# Nanobody mutations against the CUB domain of Xenopus laevis embryonic protein UVS.2

Target sequence: CGGAFYSSPKTFTSPNYPGNYTTNTNCTWTITAPAGFKVSLRITDFELEIGASCRYDYLNIYNSTLGAVMGPYCGPIDFHSAIVSKSNSMMITMNSDFSKQYKGFSATYTFV

Starting nanobody, numbered sequentially along the chain: EVQLVESGGGLVQAGGSLRLSCVASGITLDEDATAWYRQPPGNERDWVATIYEDSTRYADSVKGRFTVSRDNAKNTLYLQMNSLEPEDTATYYCWDHNEDIWGQGTLVTVSS

Predicted starting complex, target first:
Amino acid sequence: CGGAFYSSPKTFTSPNYPGNYTTNTNCTWTITAPAGFKVSLRITDFELEIGASCRYDYLNIYNSTLGAVMGPYCGPIDFHSAIVSKSNSMMITMNSDFSKQYKGFSATYTFV
Amino acid sequence: EVQLVESGGGLVQAGGSLRLSCVASGITLDEDATAWYRQPPGNERDWVATIYEDSTRYADSVKGRFTVSRDNAKNTLYLQMNSLEPEDTATYYCWDHNEDIWGQGTLVTVSS
Repeated sequence: CGGAFYSSPKTFTSPNYPGNYTTNTNCTWTITAPAGFKVSLRITDFELEIGASCRYDYLNIYNSTLGAVMGPYCGPIDFHSAIVSKSNSMMITMNSDFSKQYKGFSATYTFV
Repeated sequence: EVQLVESGGGLVQAGGSLRLSCVASGITLDEDATAWYRQPPGNERDWVATIYEDSTRYADSVKGRFTVSRDNAKNTLYLQMNSLEPEDTATYYCWDHNEDIWGQGTLVTVSS
């Protein structure tokens, strides 16, 4: 799971989406826009196992290669707007534990 | 095989103009993000301009003086350089973001 992406637009998902994601998932997606552009990410569907401080299953979004993390995210979330990177790159990580899997997520990005 | 071939470099006096060309083979430029970079003598390669779809982006140092464009029928990327300054002296490279491919470069020397 995971990948390095250089072209746009593209949709990517958690494993098995729209079926339940796998246990012990460690996926990393990197998105690199052309110089002078930024990554605009829309998460169109999202449900991970909820837990205090998202300690079970979570998604993190890094809005640059040196970036501050946005997240962790877990539970059902309705993302209402795109997340725009501060640089020309974005990294997304997903981690799951041994138990309780949900549909995961679907996301689409463009370069802006 | 993918190739990018730059041409149009040369010696020009300050305040002059020059147009660089980058002819692509093995790829179609109209779907790719492509860019110009330059490497001043003894320095690192710096980003100059990017064209992606109908959008262009420019480094602050060249904004208003340089124009990047593309002729899809000729599969050629152009850099129109106006109001040239001695600080613009560099080897200019074209780069394809999608293939991560560089040309061989063309030298531009701006004399005072």

All structures here are computed, and any gain, loss or preservation of binding is a prediction rather than a measurement.

## Mutant 1: T50->N + S55->H + R57->G

With the starting nanobody as the template, what do three CDR2 mutations do together?

Result: Predicted binding is greatly reduced. In the template, all three residues lie against target F37, while T50 also hydrogen-bonds to the backbone of target A35 and R57 touches target G36. The mutant has no reliable modelled pose, and no single mutation can be blamed.

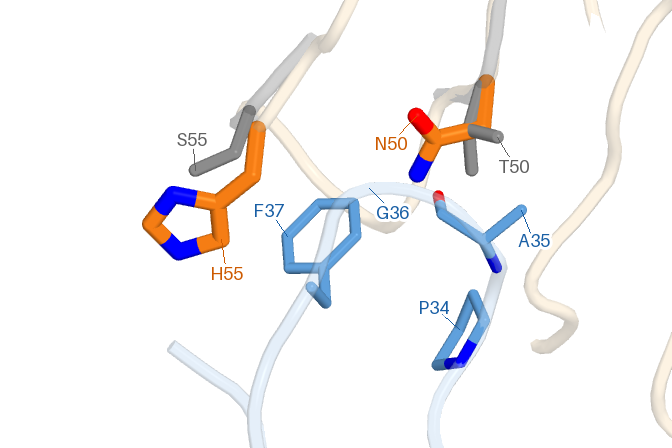
T50->N and S55->H overlaid on the template pose near target P34 to F37, with old side chains gray, new ones orange and target residues blue. These views use one predicted model apiece and draw its polar contacts as dashes; the text follows the consensus of the predictions, so the two can differ.

## Mutant 2: S55->G

What happens when this CDR2 position has no side chain?

Result: The mutation is predicted to destabilize the complex severely. S55 rests against target F37, whereas the glycine mutant cannot be placed with confidence. Glycine may both remove that contact and loosen the loop.

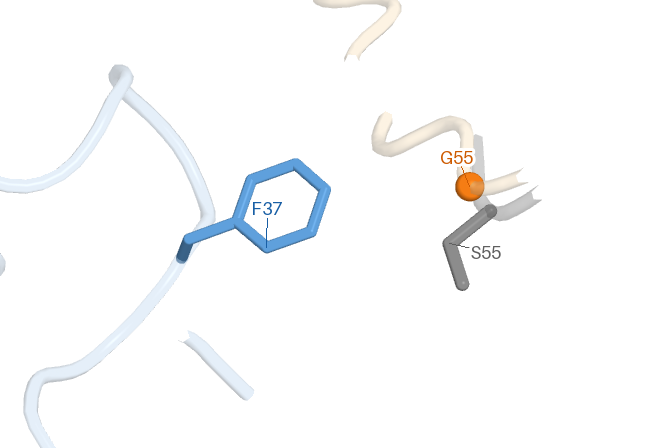
S55->G beside target F37.

## Mutant 3: T50->R + S55->A + R57->N

How does a different trio at these CDR2 positions fare?

Result: Predicted binding falls sharply, and no dependable pose emerges. The mutations replace three residues around target F37, including the threonine bonded to target A35. Arginine may crowd position 50, but the effects cannot be separated.

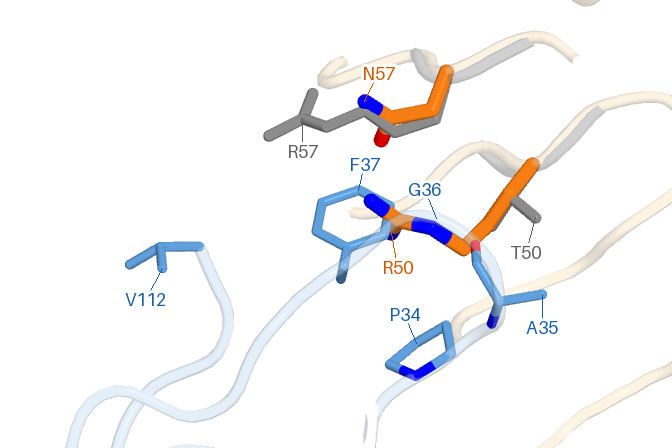
T50->R and R57->N overlaid on the template pose near target P34 to F37 and V112.

## Mutant 4: R57->S

What does a short polar residue do at CDR2 position 57?

Result: A large destabilization is predicted. The long arginine lies along target G36 and F37. Serine probably cannot span that surface, although the mutant's pose is too uncertain to show this.

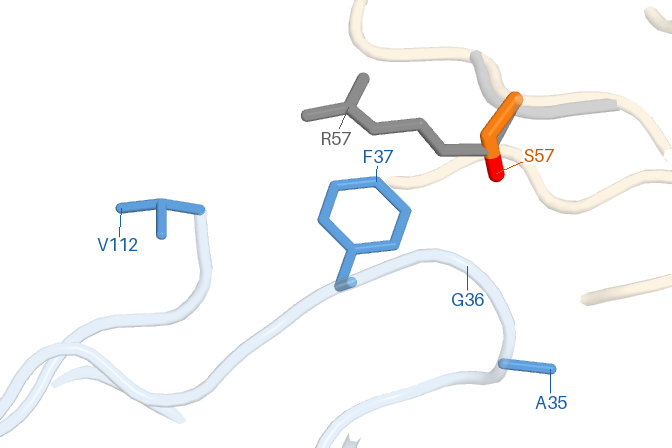
R57->S overlaid on the template pose near target A35, G36, F37 and V112.

## Mutant 5: H97->S

What follows from exchanging the CDR3 histidine for serine?

Result: Predicted binding is essentially unchanged, and the template is kept. H97 hydrogen-bonds to the backbones of target Y6 and T32 and sits against target T32, A33 and P34. Serine makes no lasting contact, so the contacts do not explain this tolerance.

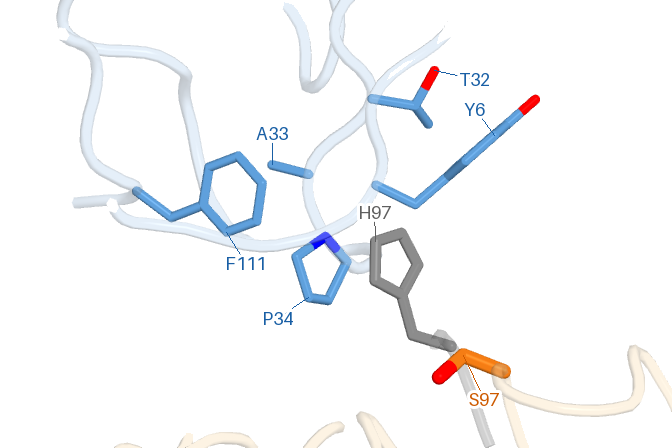
H97->S near target Y6, T32, A33, P34 and F111.

## Mutant 6: T50->A

How does alanine compare with threonine at this CDR2 site?

Result: Predicted binding is reduced, and the pose becomes uncertain. Alanine lacks the hydroxyl that can bond to the backbone of target A35 and offers less surface to target F37. Either loss could matter.

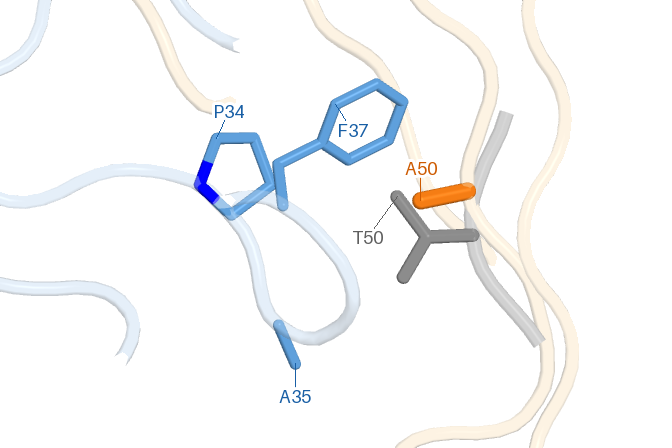
T50->A near target P34, A35 and F37.

## Mutant 7: Y52->N

What happens when a small amide replaces the CDR2 tyrosine?

Result: This mutation is predicted to destabilize the complex. Y52 nestles against target F37 and F111, while the mutant has no trustworthy pose. Asparagine is probably too small and polar to cover two phenylalanines.

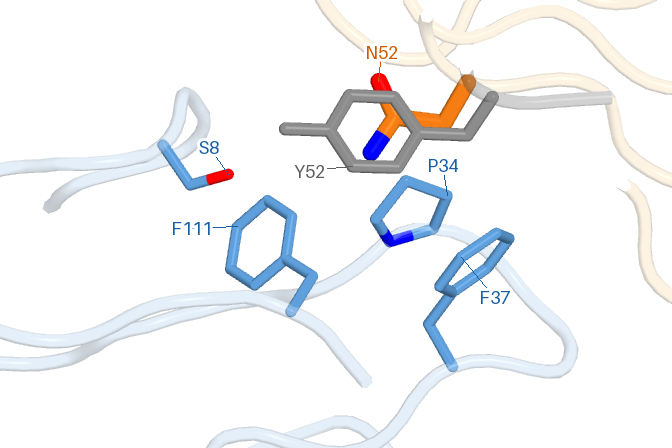
Y52->N near target S8, P34, F37 and F111.

## Mutant 8: Y52->K

And what about lysine at the same position?

Result: Predicted binding is strongly reduced, again without a reliable pose. Lysine has more reach than asparagine, but it would bring a charge to where tyrosine meets target F37 and F111. Both mutants suggest that this patch prefers a hydrophobic partner.

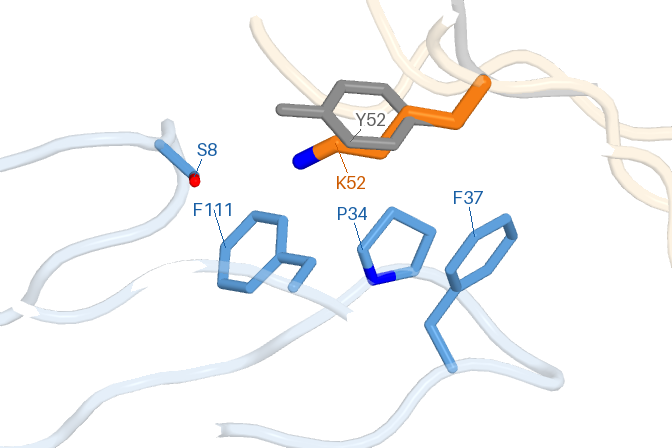
Y52->K overlaid on the template pose near target S8, P34, F37 and F111.

## Mutant 9: D32->H

What is the effect of replacing a CDR1 aspartate with histidine?

Result: The mutation is predicted to stabilize the complex, and this mutant becomes the template. Neither residue touches the target consistently, so direct contacts offer no explanation. Removing a negative charge or altering the loop's shape might help indirectly.

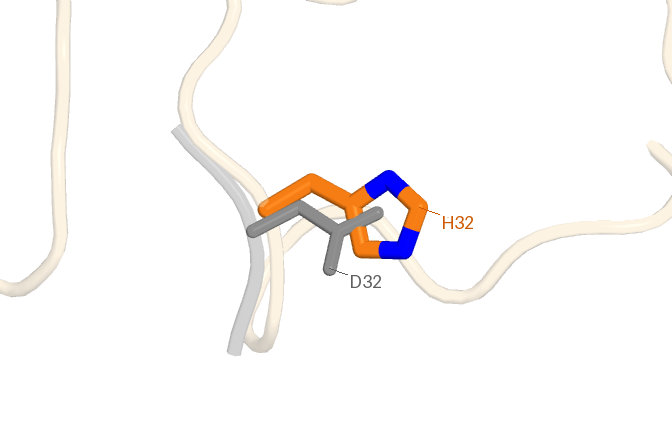
D32->H, with no target residue close enough to be drawn.

## Mutant 10: D100->R

What does a charge reversal in CDR3 do?

Result: Predicted binding is improved, and R100 joins H32 in the template. Aspartate makes no lasting contact, whereas arginine reaches target Y6. Its length and flat, positively charged tip plausibly suit an aromatic ring.

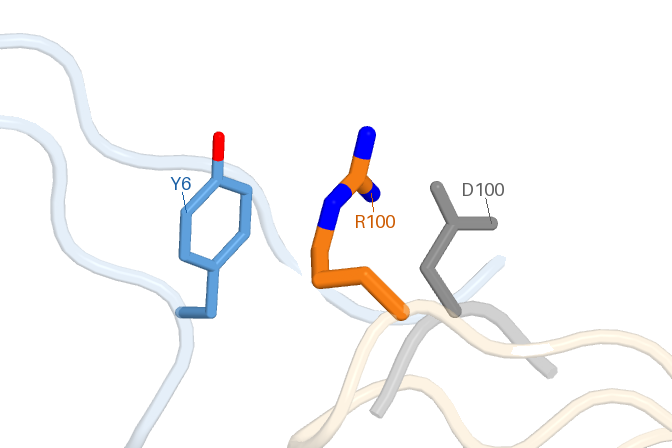
D100->R beside target Y6.

## Mutant 11: R57->S

How does serine at position 57 fare alongside H32 and R100?

Result: Predicted binding again drops steeply. In this template, R57 hydrogen-bonds to the backbone of target G36 as well as lying along G36 and F37. The serine mutant has no dependable pose, so the two gains elsewhere do not make up for the arginine.

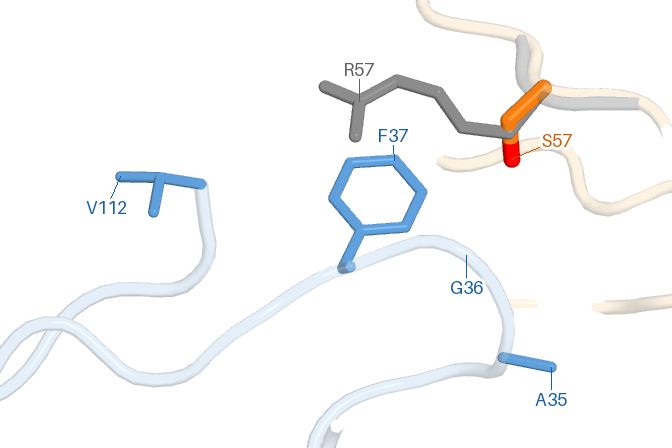
R57->S overlaid on the template pose near target A35, G36, F37 and V112.

## Mutant 12: R100->Y

How does an aromatic ring compare with arginine at this CDR3 position?

Result: The complex is predicted to be destabilized. Tyrosine still touches target Y6, but binder R57 loses its hydrogen bond to target G36. Contact with Y6 alone seems insufficient, and arginine's charge or fit may help seat the whole nanobody.

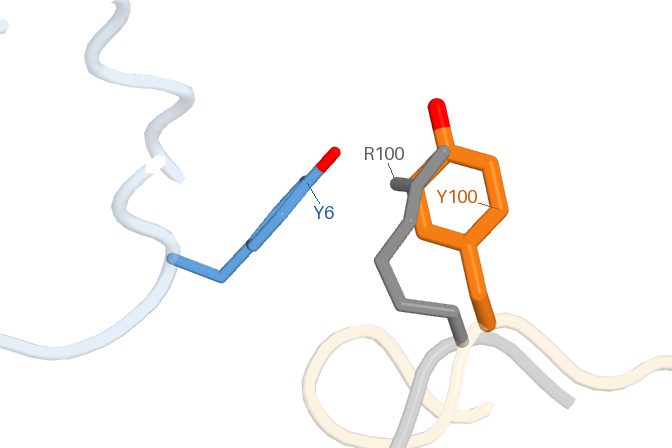
R100->Y beside target Y6.

## Mutant 13: R57->L

What does a hydrophobic side chain do at position 57?

Result: Predicted binding is reduced by a wide margin. Leucine keeps the contacts with target G36 and F37 but cannot supply arginine's hydrogen bond to the G36 backbone. This suggests that the polar, charged tip matters as well as the coverage.

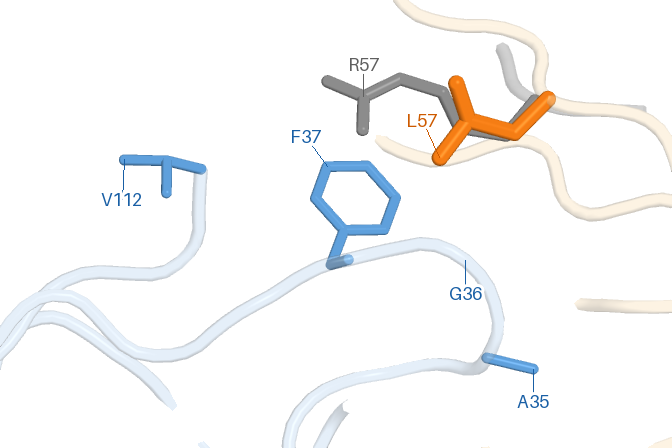
R57->L near target A35, G36, F37 and V112.

## Mutant 14: R57->W

And what about tryptophan there?

Result: Tryptophan is predicted to destabilize the complex greatly, and the pose is unresolved. Its rigid rings may be unable to follow target G36 and F37 while bonding to the backbone. Taken with serine and leucine, this points to arginine's combination of reach, flexibility and polarity.

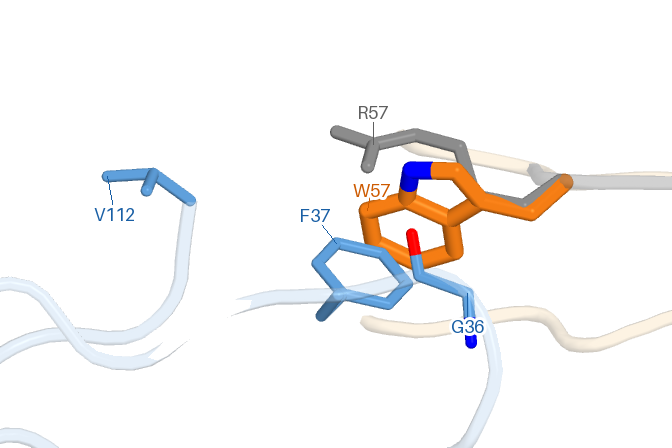
R57->W overlaid on the template pose near target G36, F37 and V112.

## Mutant 15: D30->E + A33->P + Y52->L

What comes of pairing two CDR1 mutations with leucine in CDR2?

Result: Predicted binding is improved, and all three mutations enter the template. Binder position 30 makes no steady contact before or after, and binder P33 touches target P34 just as alanine does. L52 gives up a hydrogen bond that Y52 makes to the backbone of target S8 in the previous template, but it keeps target F37 and F111. Binder T50 also gains contact with target P34.

Leucine fits the idea that position 52 needs hydrophobic bulk, though the gain cannot be assigned to one mutation.

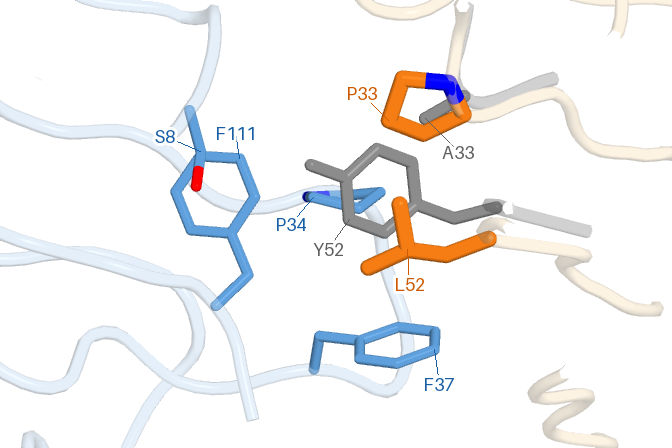
Y52->L and A33->P near target S8, P34, F37 and F111.

## Mutant 16: H97->T

How does threonine do in place of the CDR3 histidine?

Result: A major loss of binding is predicted. H97 hydrogen-bonds to the backbones of target Y6 and T32 and touches target Y6, T32, A33 and P34. Threonine retains only P34, and binder T50 loses its own contact with that proline.

Serine shed the histidine's contacts at little predicted cost in the starting design, so those losses are not a complete explanation. This template may rely more on H97, or threonine's branched shape may fit poorly.

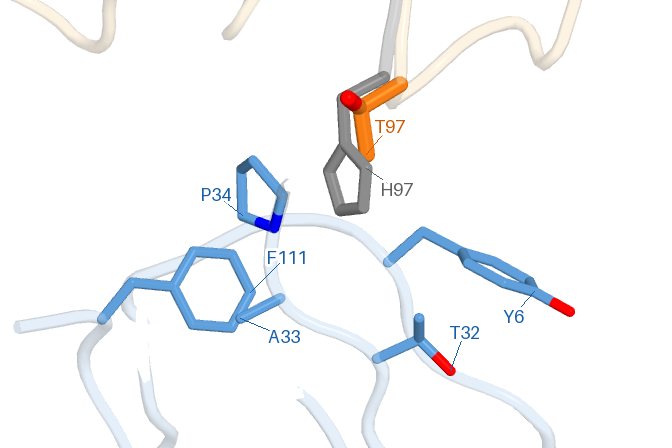
H97->T near target Y6, T32, A33, P34 and F111.

## Mutant 17: P33->A

What happens when CDR1 position 33 returns to alanine?

Result: Predicted binding stays about the same, and the template keeps P33. Both residues touch target P34. The gain in mutant 15 therefore probably comes from E30, L52 or both, which are not tested separately.

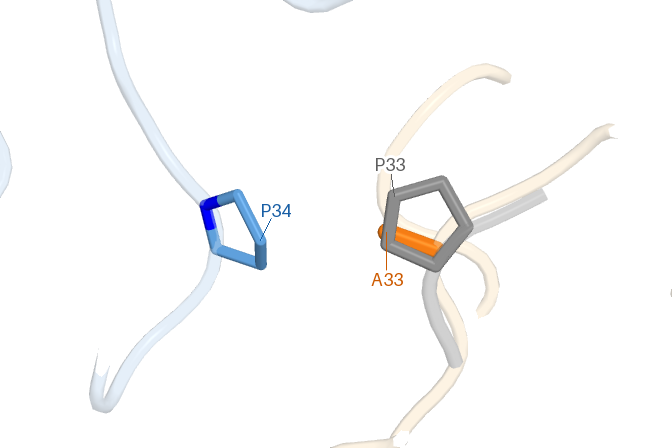
P33->A beside target P34.

## What this target wants from a binder

The best design is mutant 15, carrying D30->E + D32->H + A33->P + Y52->L + D100->R. Its predicted binding is greatly improved over the start, and its interface is modelled with confidence.

Final sequence: EVQLVESGGGLVQAGGSLRLSCVASGITLEEHPTAWYRQPPGNERDWVATILEDSTRYADSVKGRFTVSRDNAKNTLYLQMNSLEPEDTATYYCWDHNERIWGQGTLVTVSS

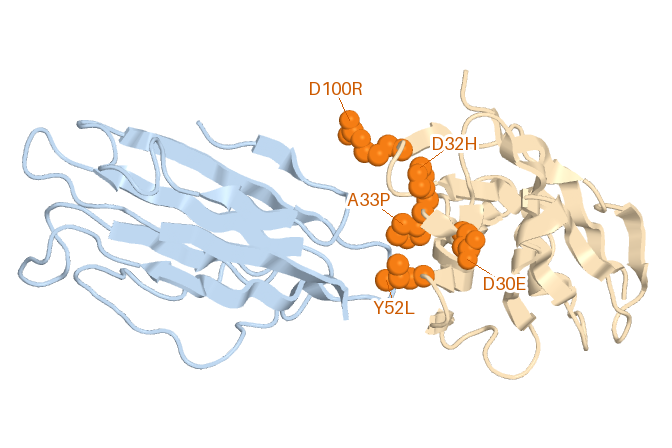
The whole final complex, with the target pale blue, the binder pale orange and side chains that differ from the start as orange spheres.

The predictions favor a binder that covers the target loop from P34 to F37, pairing hydrophobic contact with hydrogen bonds to the backbone. In CDR2, they favor threonine at 50 to bond to target A35, serine at 55 against target F37, and arginine at 57 to lie along the loop and bond to target G36. Position 52 suits a hydrophobic residue, leucine or tyrosine, against target F37 and F111. Framework W47 covers target A35 and G36, though no mutant tests it.

In CDR3, the predictions favor keeping histidine at 97 for the backbones of target Y6 and T32, and placing arginine at 100 against Y6. Binder N98, also untested, touches target S7. In CDR1, alanine and proline serve about equally at 33, and histidine is favored over aspartate at 32 despite making no steady contact.

The predictions argue against alanine at 50, asparagine or lysine at 52, glycine at 55, and serine, leucine or tryptophan at 57. They also disfavor threonine at 97 and, relative to arginine, aspartate or tyrosine at 100.